Target, a cyclic nucleotide-binding domain-containing protein from Roseobacteraceae (possibly a single domain): MPNDSFKDFATSLYSPAERIEEIIPDDLTDLAHVTRALNVSVAGTVRVITAGGDESDVFIAAGVPFPLRVTRVLATGTSATGIRGLY

Starting antibody Fv: VH: QVQLVQSGAEVKKPGSSVKVSCKASGYTFYPLSIHWVRQAPGQGLEWIGYIRIGTGKAEYNQKFKDKATITADESTNTAYMELSSLRSEDTAVYYCARFTLRVSYWGQGTLVTVSS VL: DIQMTQSPSTLSASVGDRVTITCSASSSIRQIHWYQQKPGKAPKLLIYTTSKLESGVPARFSGSGSGTEFTLTISSLQPDDFATYYCHQTYLKPSTFGQGTKVEVK

Predicted structure:
């Protein structure tokens, strides 16, 4: 198991994500954790509610982290697949 | 970790209104959505609607749009549901709940009884 | 609206039995949740996201399914498992529950 030189540091907004979870889009259920970024396997539109309270969509390219603090990923209006929340 | 604590049971006459509260405490600093669900005696569960506390935006099951008004007070992390023009059919236990992709938290329920 | 239909509505069983409850959705959904409810208490989450056990839920509970057909299974019924079970979808508004399945002593 590799040593973690950063294990004792507090997380900031610019820190790399330490956790990842698959997101199944759902219109009425919040994520368990606010994301730092989203990642998708197949590019497409992702409709979200942000930590700031906005409900809108973004297009996300496959395989890249898209920085956005997200509280919900909606089923309606989302065409991207393989969606993961980094946090 | 998260607790949802609801106001106490109510007995109301037909035609009146009632306002049920749901205070979120514990782990959640900023509850994002609070849902309301009812259960009439001996019956199943029905979703009424929800509110996003931070924005005050509410959404309703169409069945309850003219019956229920959901509001929130962000400063106290409290959601409210007001039921208007009460009828005997509105007798039920009313729950508040928080749904996430991983866990759900439920209030203890508030019995609202409508009788003459 | 997505209707959720549970089968059976009532099930008589003995301790040790394998119990299977099904939930049919009127249109395809990605996931459902299962709740247990005992008289006088709020529903308790058992299974989230179709098949994942909530913390503290015994391993005898399992969930499976996809599309329109979902199943809750209790591999060996225990005395604490006599209760009413609900499936729940949050995919589209309005959120809907199945009508419930009461599991009672045979």
């Amino acid at each position: 198991m590799p040593n973690d030189s950063f294990k004792d540091f507090a997380t900031s907004l610019y820190s790399p994500a330490e956790r990842i979870e698959e997101i199944i889009p759902d219109d009425l259920t919040d994520l368990a954790h606010v994301t730092r970024a989203l990642n998708v396997s197949v590019a497409g539109t992702v409709r979200v509610i942000t930590a700031g309270g906005d409900e809108s969509d973004v297009f996300i390219a496959a395989g890249v982290p898209f920085p956005l603090r997200v509280t919900r990923v909606l089923a309606t209006g989302t065409s991207a697949t393989g969606i993961r929340g980094l946090y | 970790q998260v607790q949802l604590v609801q106001s106490g049971a109510e007995v109301k006459k037909p035609g009146s209104s009632v306002k049920v509260s749901c205070k979120a405490s514990g782990y959640t600093f900023y509850p994002l959505s609070i849902h309301w669900v009812r259960q009439a005696p001996g019956q199943g569960l029905e979703w009424i609607g929800y509110i996003r506390i931070g924005t005050g935006k509410a959404e309703y099951n169409q069945k309850f749009k003219d019956k229920a008004t959901i509001t929130a007070d962000e400063s106290t992390n409290t959601a409210y549901m007001e039921l208007s023009s009460l009828r005997s059919e509105d007798t039920a236990v009313y729950y508040c709940a928080r749904f996430t992709l991983r866990v759900s938290y439920w209030g203890q329920g508030t019995l609202v009884t409508v009788s003459s | 609206d997505i209707q959720m239909t549970q089968s059976p509505s009532t099930l008589s069983a003995s301790v040790g039995d394998r119990v299977t409850i099904t939930c049919s959705a009127s249109s395809s959904i990605r996931q459902i949740h299962w709740y247990q409810q005992k008289p006088g208490k709020a529903p308790k989450l058992l299974i989230y996201t179709t098949s994942k056990l909530e913390s503290g839920v015994p391993a005898r509970f399992s969930g499976s399914g996809s599309g329109t057909e979902f199943t809750l299974t209790i591999s060996s019924l225990q005395p604490d498992d006599f209760a009413t079970y609900y499936c729940h979808q949050t995919y589209l508004k309005p959120s809907t529950f199945g009508q419930g399945t009461k599991v009672e002593v045979k």

The site centred on the target's I24–L31 loop. Target L28 lay against VH H35, W47 and Y50, target D30 paired with VH R98, and VL T90 and Y91 hydrogen-bonded along the loop. Nearby, CDR-H2 met target I49, G53, E55 and R72.

All structures and binding effects here were computed, not observed. Binder residues are marked VH or VL, and numbering is sequential along each chain.

## Step 1: VH R52H and T100L

Together, VH R52H and T100L were predicted to impair binding severely. In the parent (the best design so far), VH R52 of CDR-H2 rested against target I49, hydrogen-bonded to the G53 backbone and formed a salt bridge with E55. VH T100 only grazed the target loop. The variant could not be placed reliably, and the two substitutions' effects could not be separated.

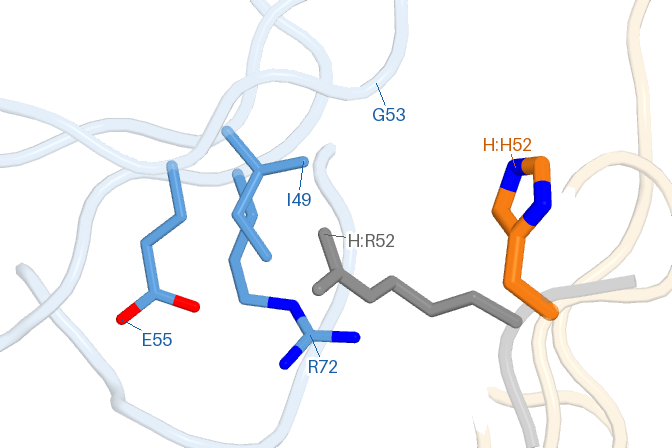
VH R52H laid onto the parent's pose, with the old side chain gray, the new one orange and target I49, G53, E55 and R72 blue. The close-ups each come from a single predicted structure, whose polar contacts are dashed; a bond that most other predictions lack is treated as absent in the text.

## Step 2: VH R52Q

Predicted affinity after VH R52Q was greatly reduced. No dependable binding mode emerged. Glutamine can donate hydrogen bonds but is shorter than arginine and neutral, so it probably could not span target I49, G53 and E55 in the same way.

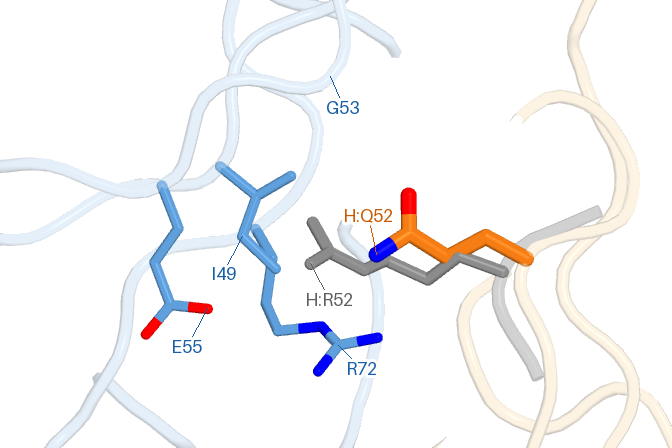
VH R52Q laid onto the parent's pose, near target I49, G53, E55 and R72.

## Step 3: VH L101I

Of the parent and the VH L101I variant, neither was predicted to bind better. This CDR-H3 position kept its backbone hydrogen bond to target D30 and its packing with L31, but stopped packing with T29. Hydrogen bonds appeared from VH R102 to target H33 and from VL T90 to target D27, without evident benefit. The substitution was not kept.

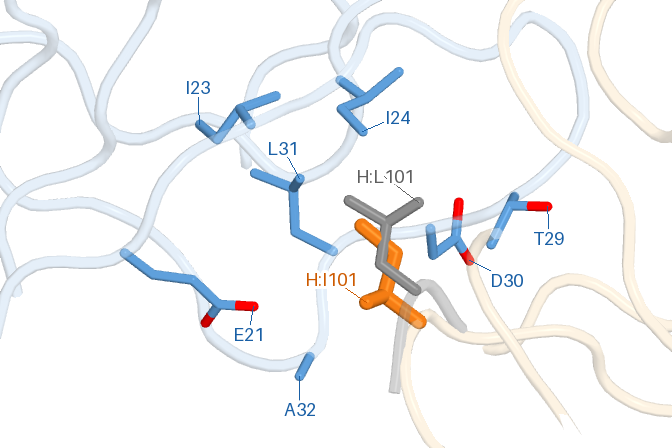
VH L101I among target I24, T29, D30, L31 and A32.

## Step 4: VH Y50R and R52N

In the model, VH Y50R with R52N appeared to weaken binding sharply. The parent's VH Y50 lay against target L28 and R72 and hydrogen-bonded to the latter. Arginine there might repel target R72, but the variant had no trustworthy placement, and losing VH R52 could have been enough.

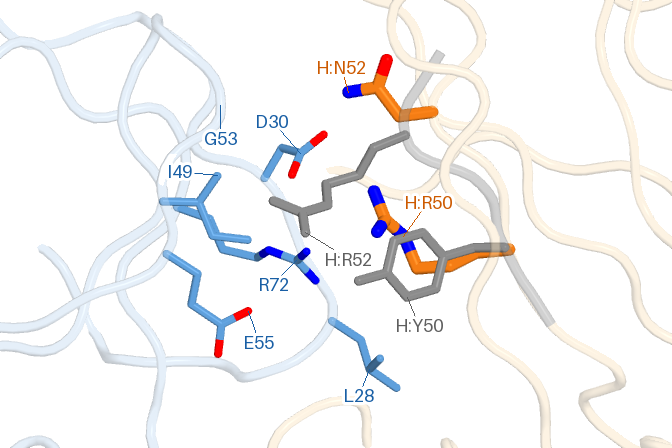
VH Y50R and R52N with target L28, D30, I49, G53, E55 and R72.

## Step 5: VH R52K

Computed affinity after VH R52K fell steeply. Lysine preserved the charge, yet the complex could not be modelled with confidence. Alongside the glutamine result, this suggested a need for arginine's reach and its flat, hydrogen-bonding guanidinium group.

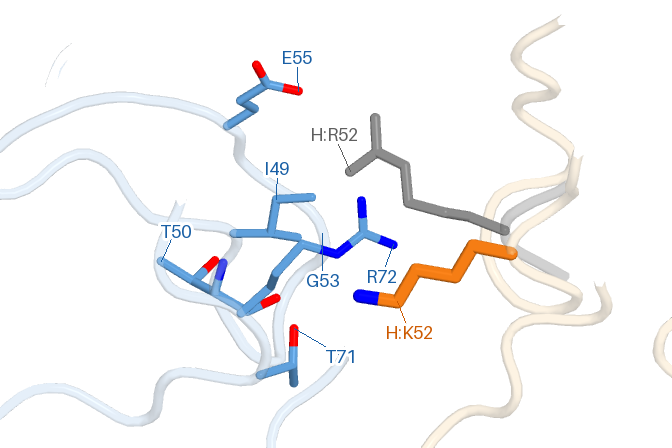
VH R52K laid onto the parent's pose, near target I49, G53, E55 and R72.

## Step 6: VH R98Y and VL T90F

Between the parent and the variant with VH R98Y and VL T90F, the parent was by far the better predicted binder. VH Y98 lost the salt bridge to target D30 and found no stable replacement. In CDR-L3, VL F90 traded hydrogen bonds to target D26 and T29 for packing against L28 and T29. Hydrogen bonds from VH F99 to target D30 and VL Y91 to target D26 also disappeared. Either substitution could have been responsible.

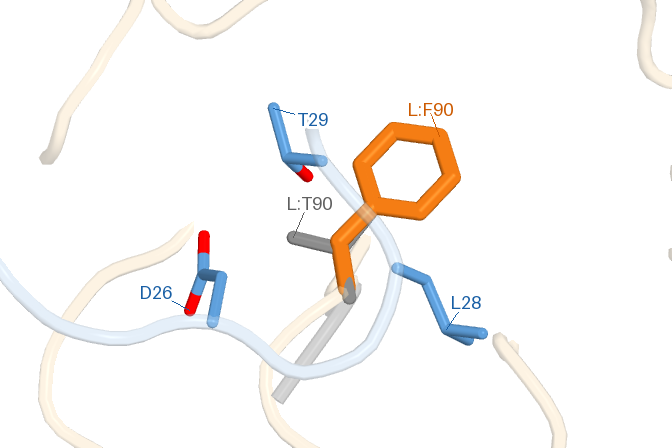
VL T90F beside target D26, L28 and T29.

## Step 7: VH H35I

VH H35I was predicted to impair binding greatly. The CDR-H1 histidine had both pressed against target L28 and hydrogen-bonded to its backbone. Isoleucine, whose side chain cannot make that bond, held no lasting contact, and the Fv sat differently on the target. Histidine probably helped position the loop.

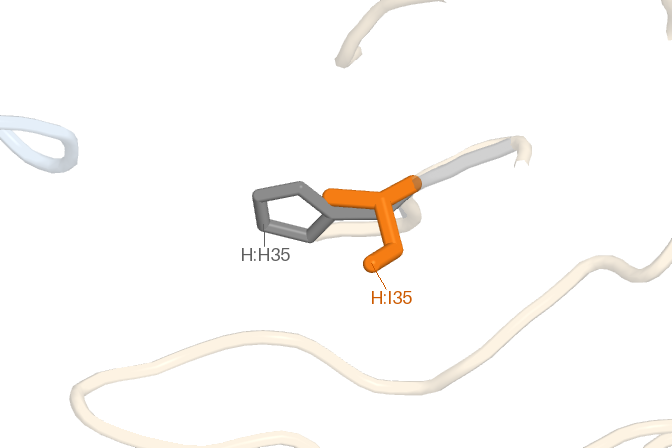
VH H35I, with the parent laid onto the variant's pose and no target residue near enough to draw.

## Step 8: VL H33R and P94D

Expected affinity after VL H33R and P94D was reduced. In CDR-L1, VL R33 turned a marginal contact with target D26 into a salt bridge, while VL position 94 only brushed target L28 before and after. The contacts did not explain the loss, though removing proline may have loosened CDR-L3.

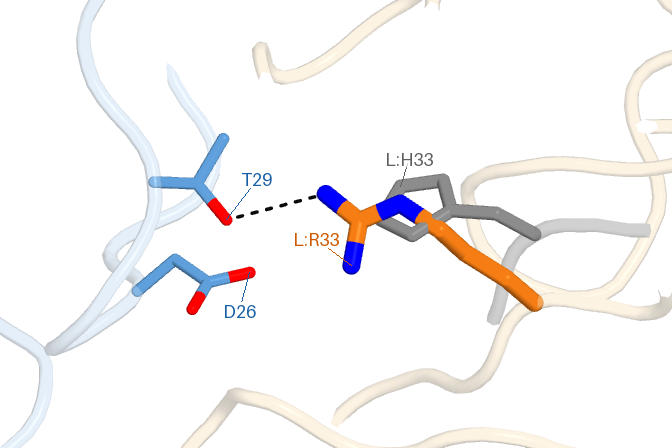
VL H33R beside target D26 and T29.

## Step 9: VL T90D and Y91P

Of the parent and the VL T90D/Y91P variant, the model strongly favored the parent for binding. The original pair hydrogen-bonded along target D26–T29, and VL Y91 also leaned on target A75. The variant's placement was uncertain. Aspartate might repel target D26, and proline restricts the backbone and lacks an amide hydrogen, so either could have disrupted the pairing.

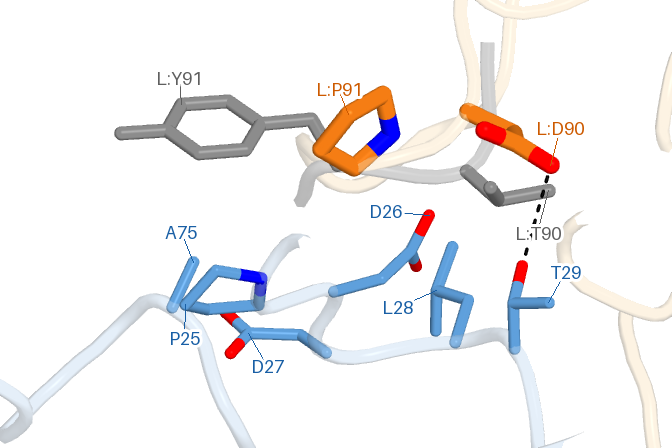
VL T90D and Y91P with target P25–T29 and A75.

## Step 10: VH L101R and VL K93E

VH L101R with VL K93E appeared to have essentially no effect on predicted binding. VH R101 retained the contacts with target D30 and L31, exchanging T29 packing for a hydrogen bond to the I24 backbone. VL E93 settled against target L28, which lysine had only skimmed. VH position 101 again seemed tolerant, perhaps because it bonded to target D30 through its backbone. The parent was retained.

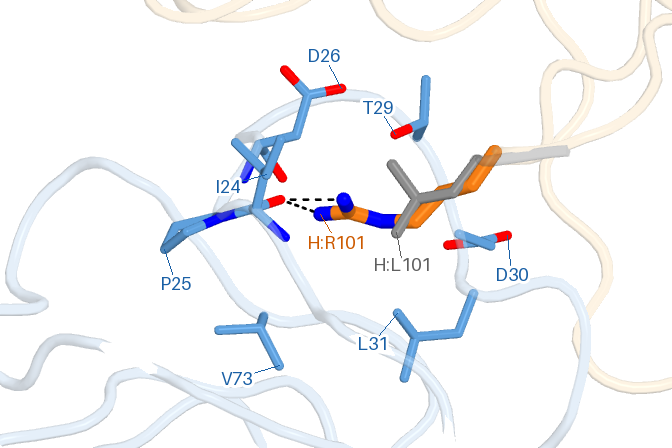
VH L101R among target I24, D26, T29, D30 and L31.

## Step 11: VL T90F

Modelled affinity after VL T90F alone was much lower. As in step 6, the ring packed against target L28 and T29 but could not reproduce threonine's hydrogen bonds to D26 and T29. The same VH F99 and VL Y91 bonds were lost, suggesting that its bulk disturbed the loop's fit. This substitution sufficed for a large loss, leaving the cost of VH R98Y unknown.

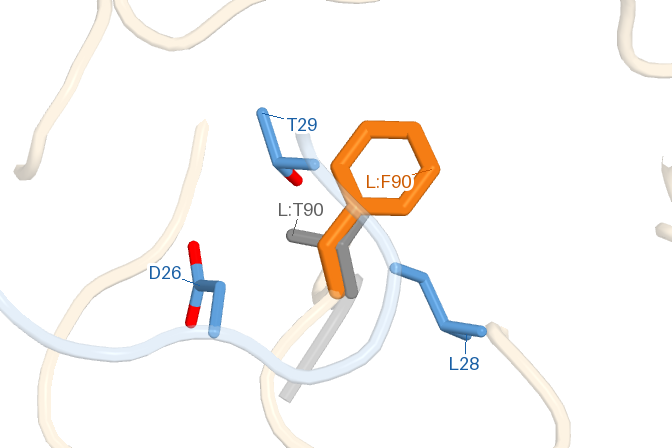
VL T90F with target D26, L28 and T29.

## Step 12: VL T90W

Between the parent and the VL T90W variant, the parent was expected to bind far better. No convincing complex was found. Tryptophan was probably too large for a spot where threonine's small hydroxyl-bearing side chain had met target D26 and T29.

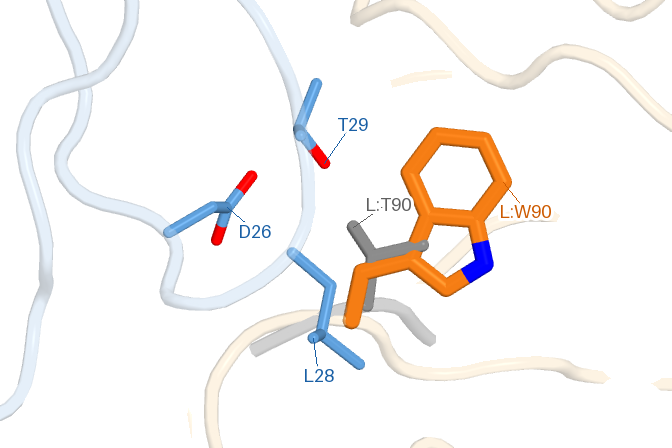
VL T90W beside target D26, L28 and T29.

## Step 13: VH G54L

VH G54L was predicted to improve binding. The CDR-H2 glycine had made no consistent contact, whereas leucine lightly touched target A51, G52 and G53. Elsewhere, VH R102 gained a salt bridge to target E21 and a hydrogen bond to target H33. VL T90 gained a backbone bond to target D27, while VL Y91 lost its bond to target D26. With so little direct contact, the benefit may have come from a subtle resettling of the interface. This variant became the parent.

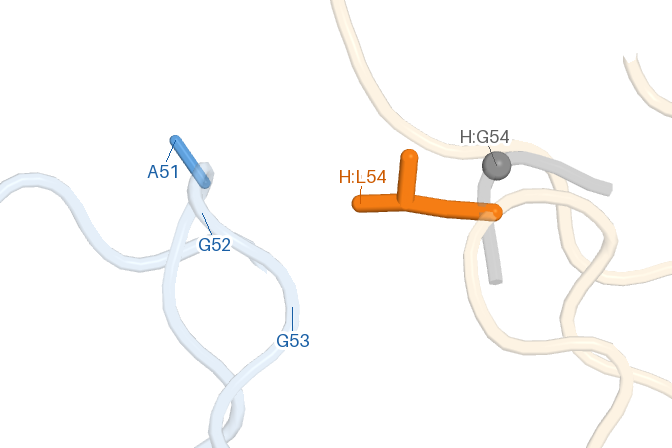
VH G54L beside target A51, G52 and G53.

## Step 14: VH F99W and VL E54A

Predicted affinity after VH F99W and VL E54A was improved. VH W99 kept the CDR-H3 backbone bond to target D30, and VL position 54, in CDR-L2, had no persistent contact in either form. VH Y30 newly hydrogen-bonded to the backbone of target L31 and packed against T71. The larger ring may have shifted neighbouring loops, or losing a negative charge may have suited this acidic site, but neither substitution was tested alone. Both were carried forward.

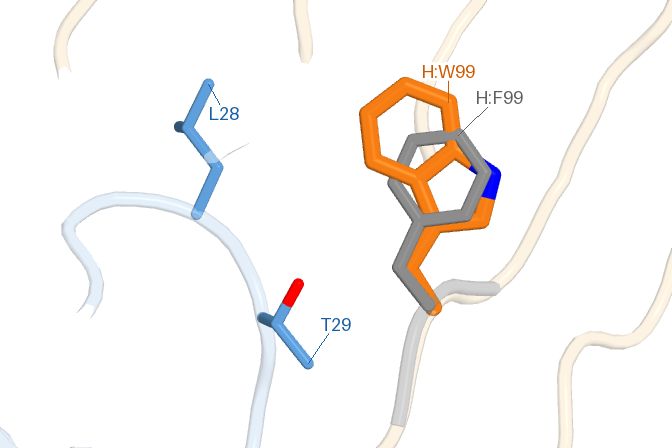
VH F99W near target L28 and T29.

## Step 15: VH Y50V and VL L92G

Of the parent and the variant with VH Y50V and VL L92G, the better predicted binder was the parent. VH V50 lost tyrosine's packing and hydrogen bond with target R72 and scarcely reached L28. VL position 92 made only glancing contacts either way. Losing tyrosine seemed the likelier cause, although glycine could also have made CDR-L3 more flexible. Neither was kept.

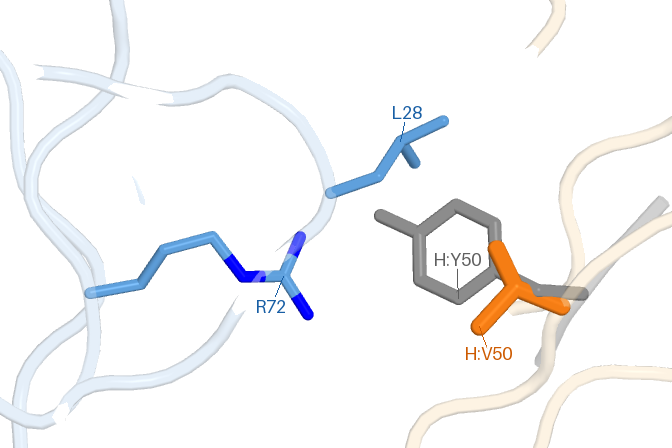
VH Y50V beside target L28 and R72.

## The resulting design and what the target favored

The best design carried VH G54L, VH F99W and VL E54A: VH: QVQLVQSGAEVKKPGSSVKVSCKASGYTFYPLSIHWVRQAPGQGLEWIGYIRILTGKAEYNQKFKDKATITADESTNTAYMELSSLRSEDTAVYYCARWTLRVSYWGQGTLVTVSS VL: DIQMTQSPSTLSASVGDRVTITCSASSSIRQIHWYQQKPGKAPKLLIYTTSKLASGVPARFSGSGSGTEFTLTISSLQPDDFATYYCHQTYLKPSTFGQGTKVEVK

Its interface was modelled with confidence, and it was predicted to bind far better than the starting Fv.

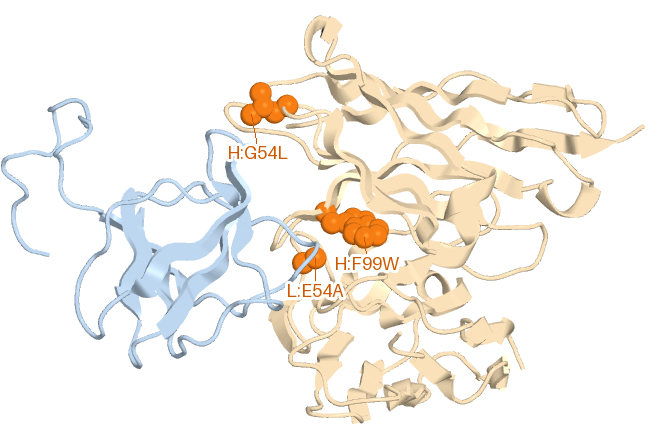
The final complex, with the target pale blue, the binder pale orange and the side chains that differ from the start as orange spheres.

The predictions favored a close, hydrogen-bonded fit to target D26–D30: small, polar threonine at VL 90, histidine at VH 35, and backbone pairing from VL 91, VH 99 and VH 101. They also favored arginine specifically at VH 52, which retained target I49 and G53 in the final model even without the E55 salt bridge. Aromatic VH Y50 against target L28 and R72, and positive VH R98 against target D30, looked worth keeping, though neither was changed alone.

Predicted gains came from leucine at the peripheral VH 54 and from VH W99 together with VL A54, while VH 101 accepted isoleucine or, in a paired change, arginine. The predictions argued against bulky rings at VL 90, removing the VH H35 hydrogen bond, and treating lysine or glutamine as a stand-in for VH R52.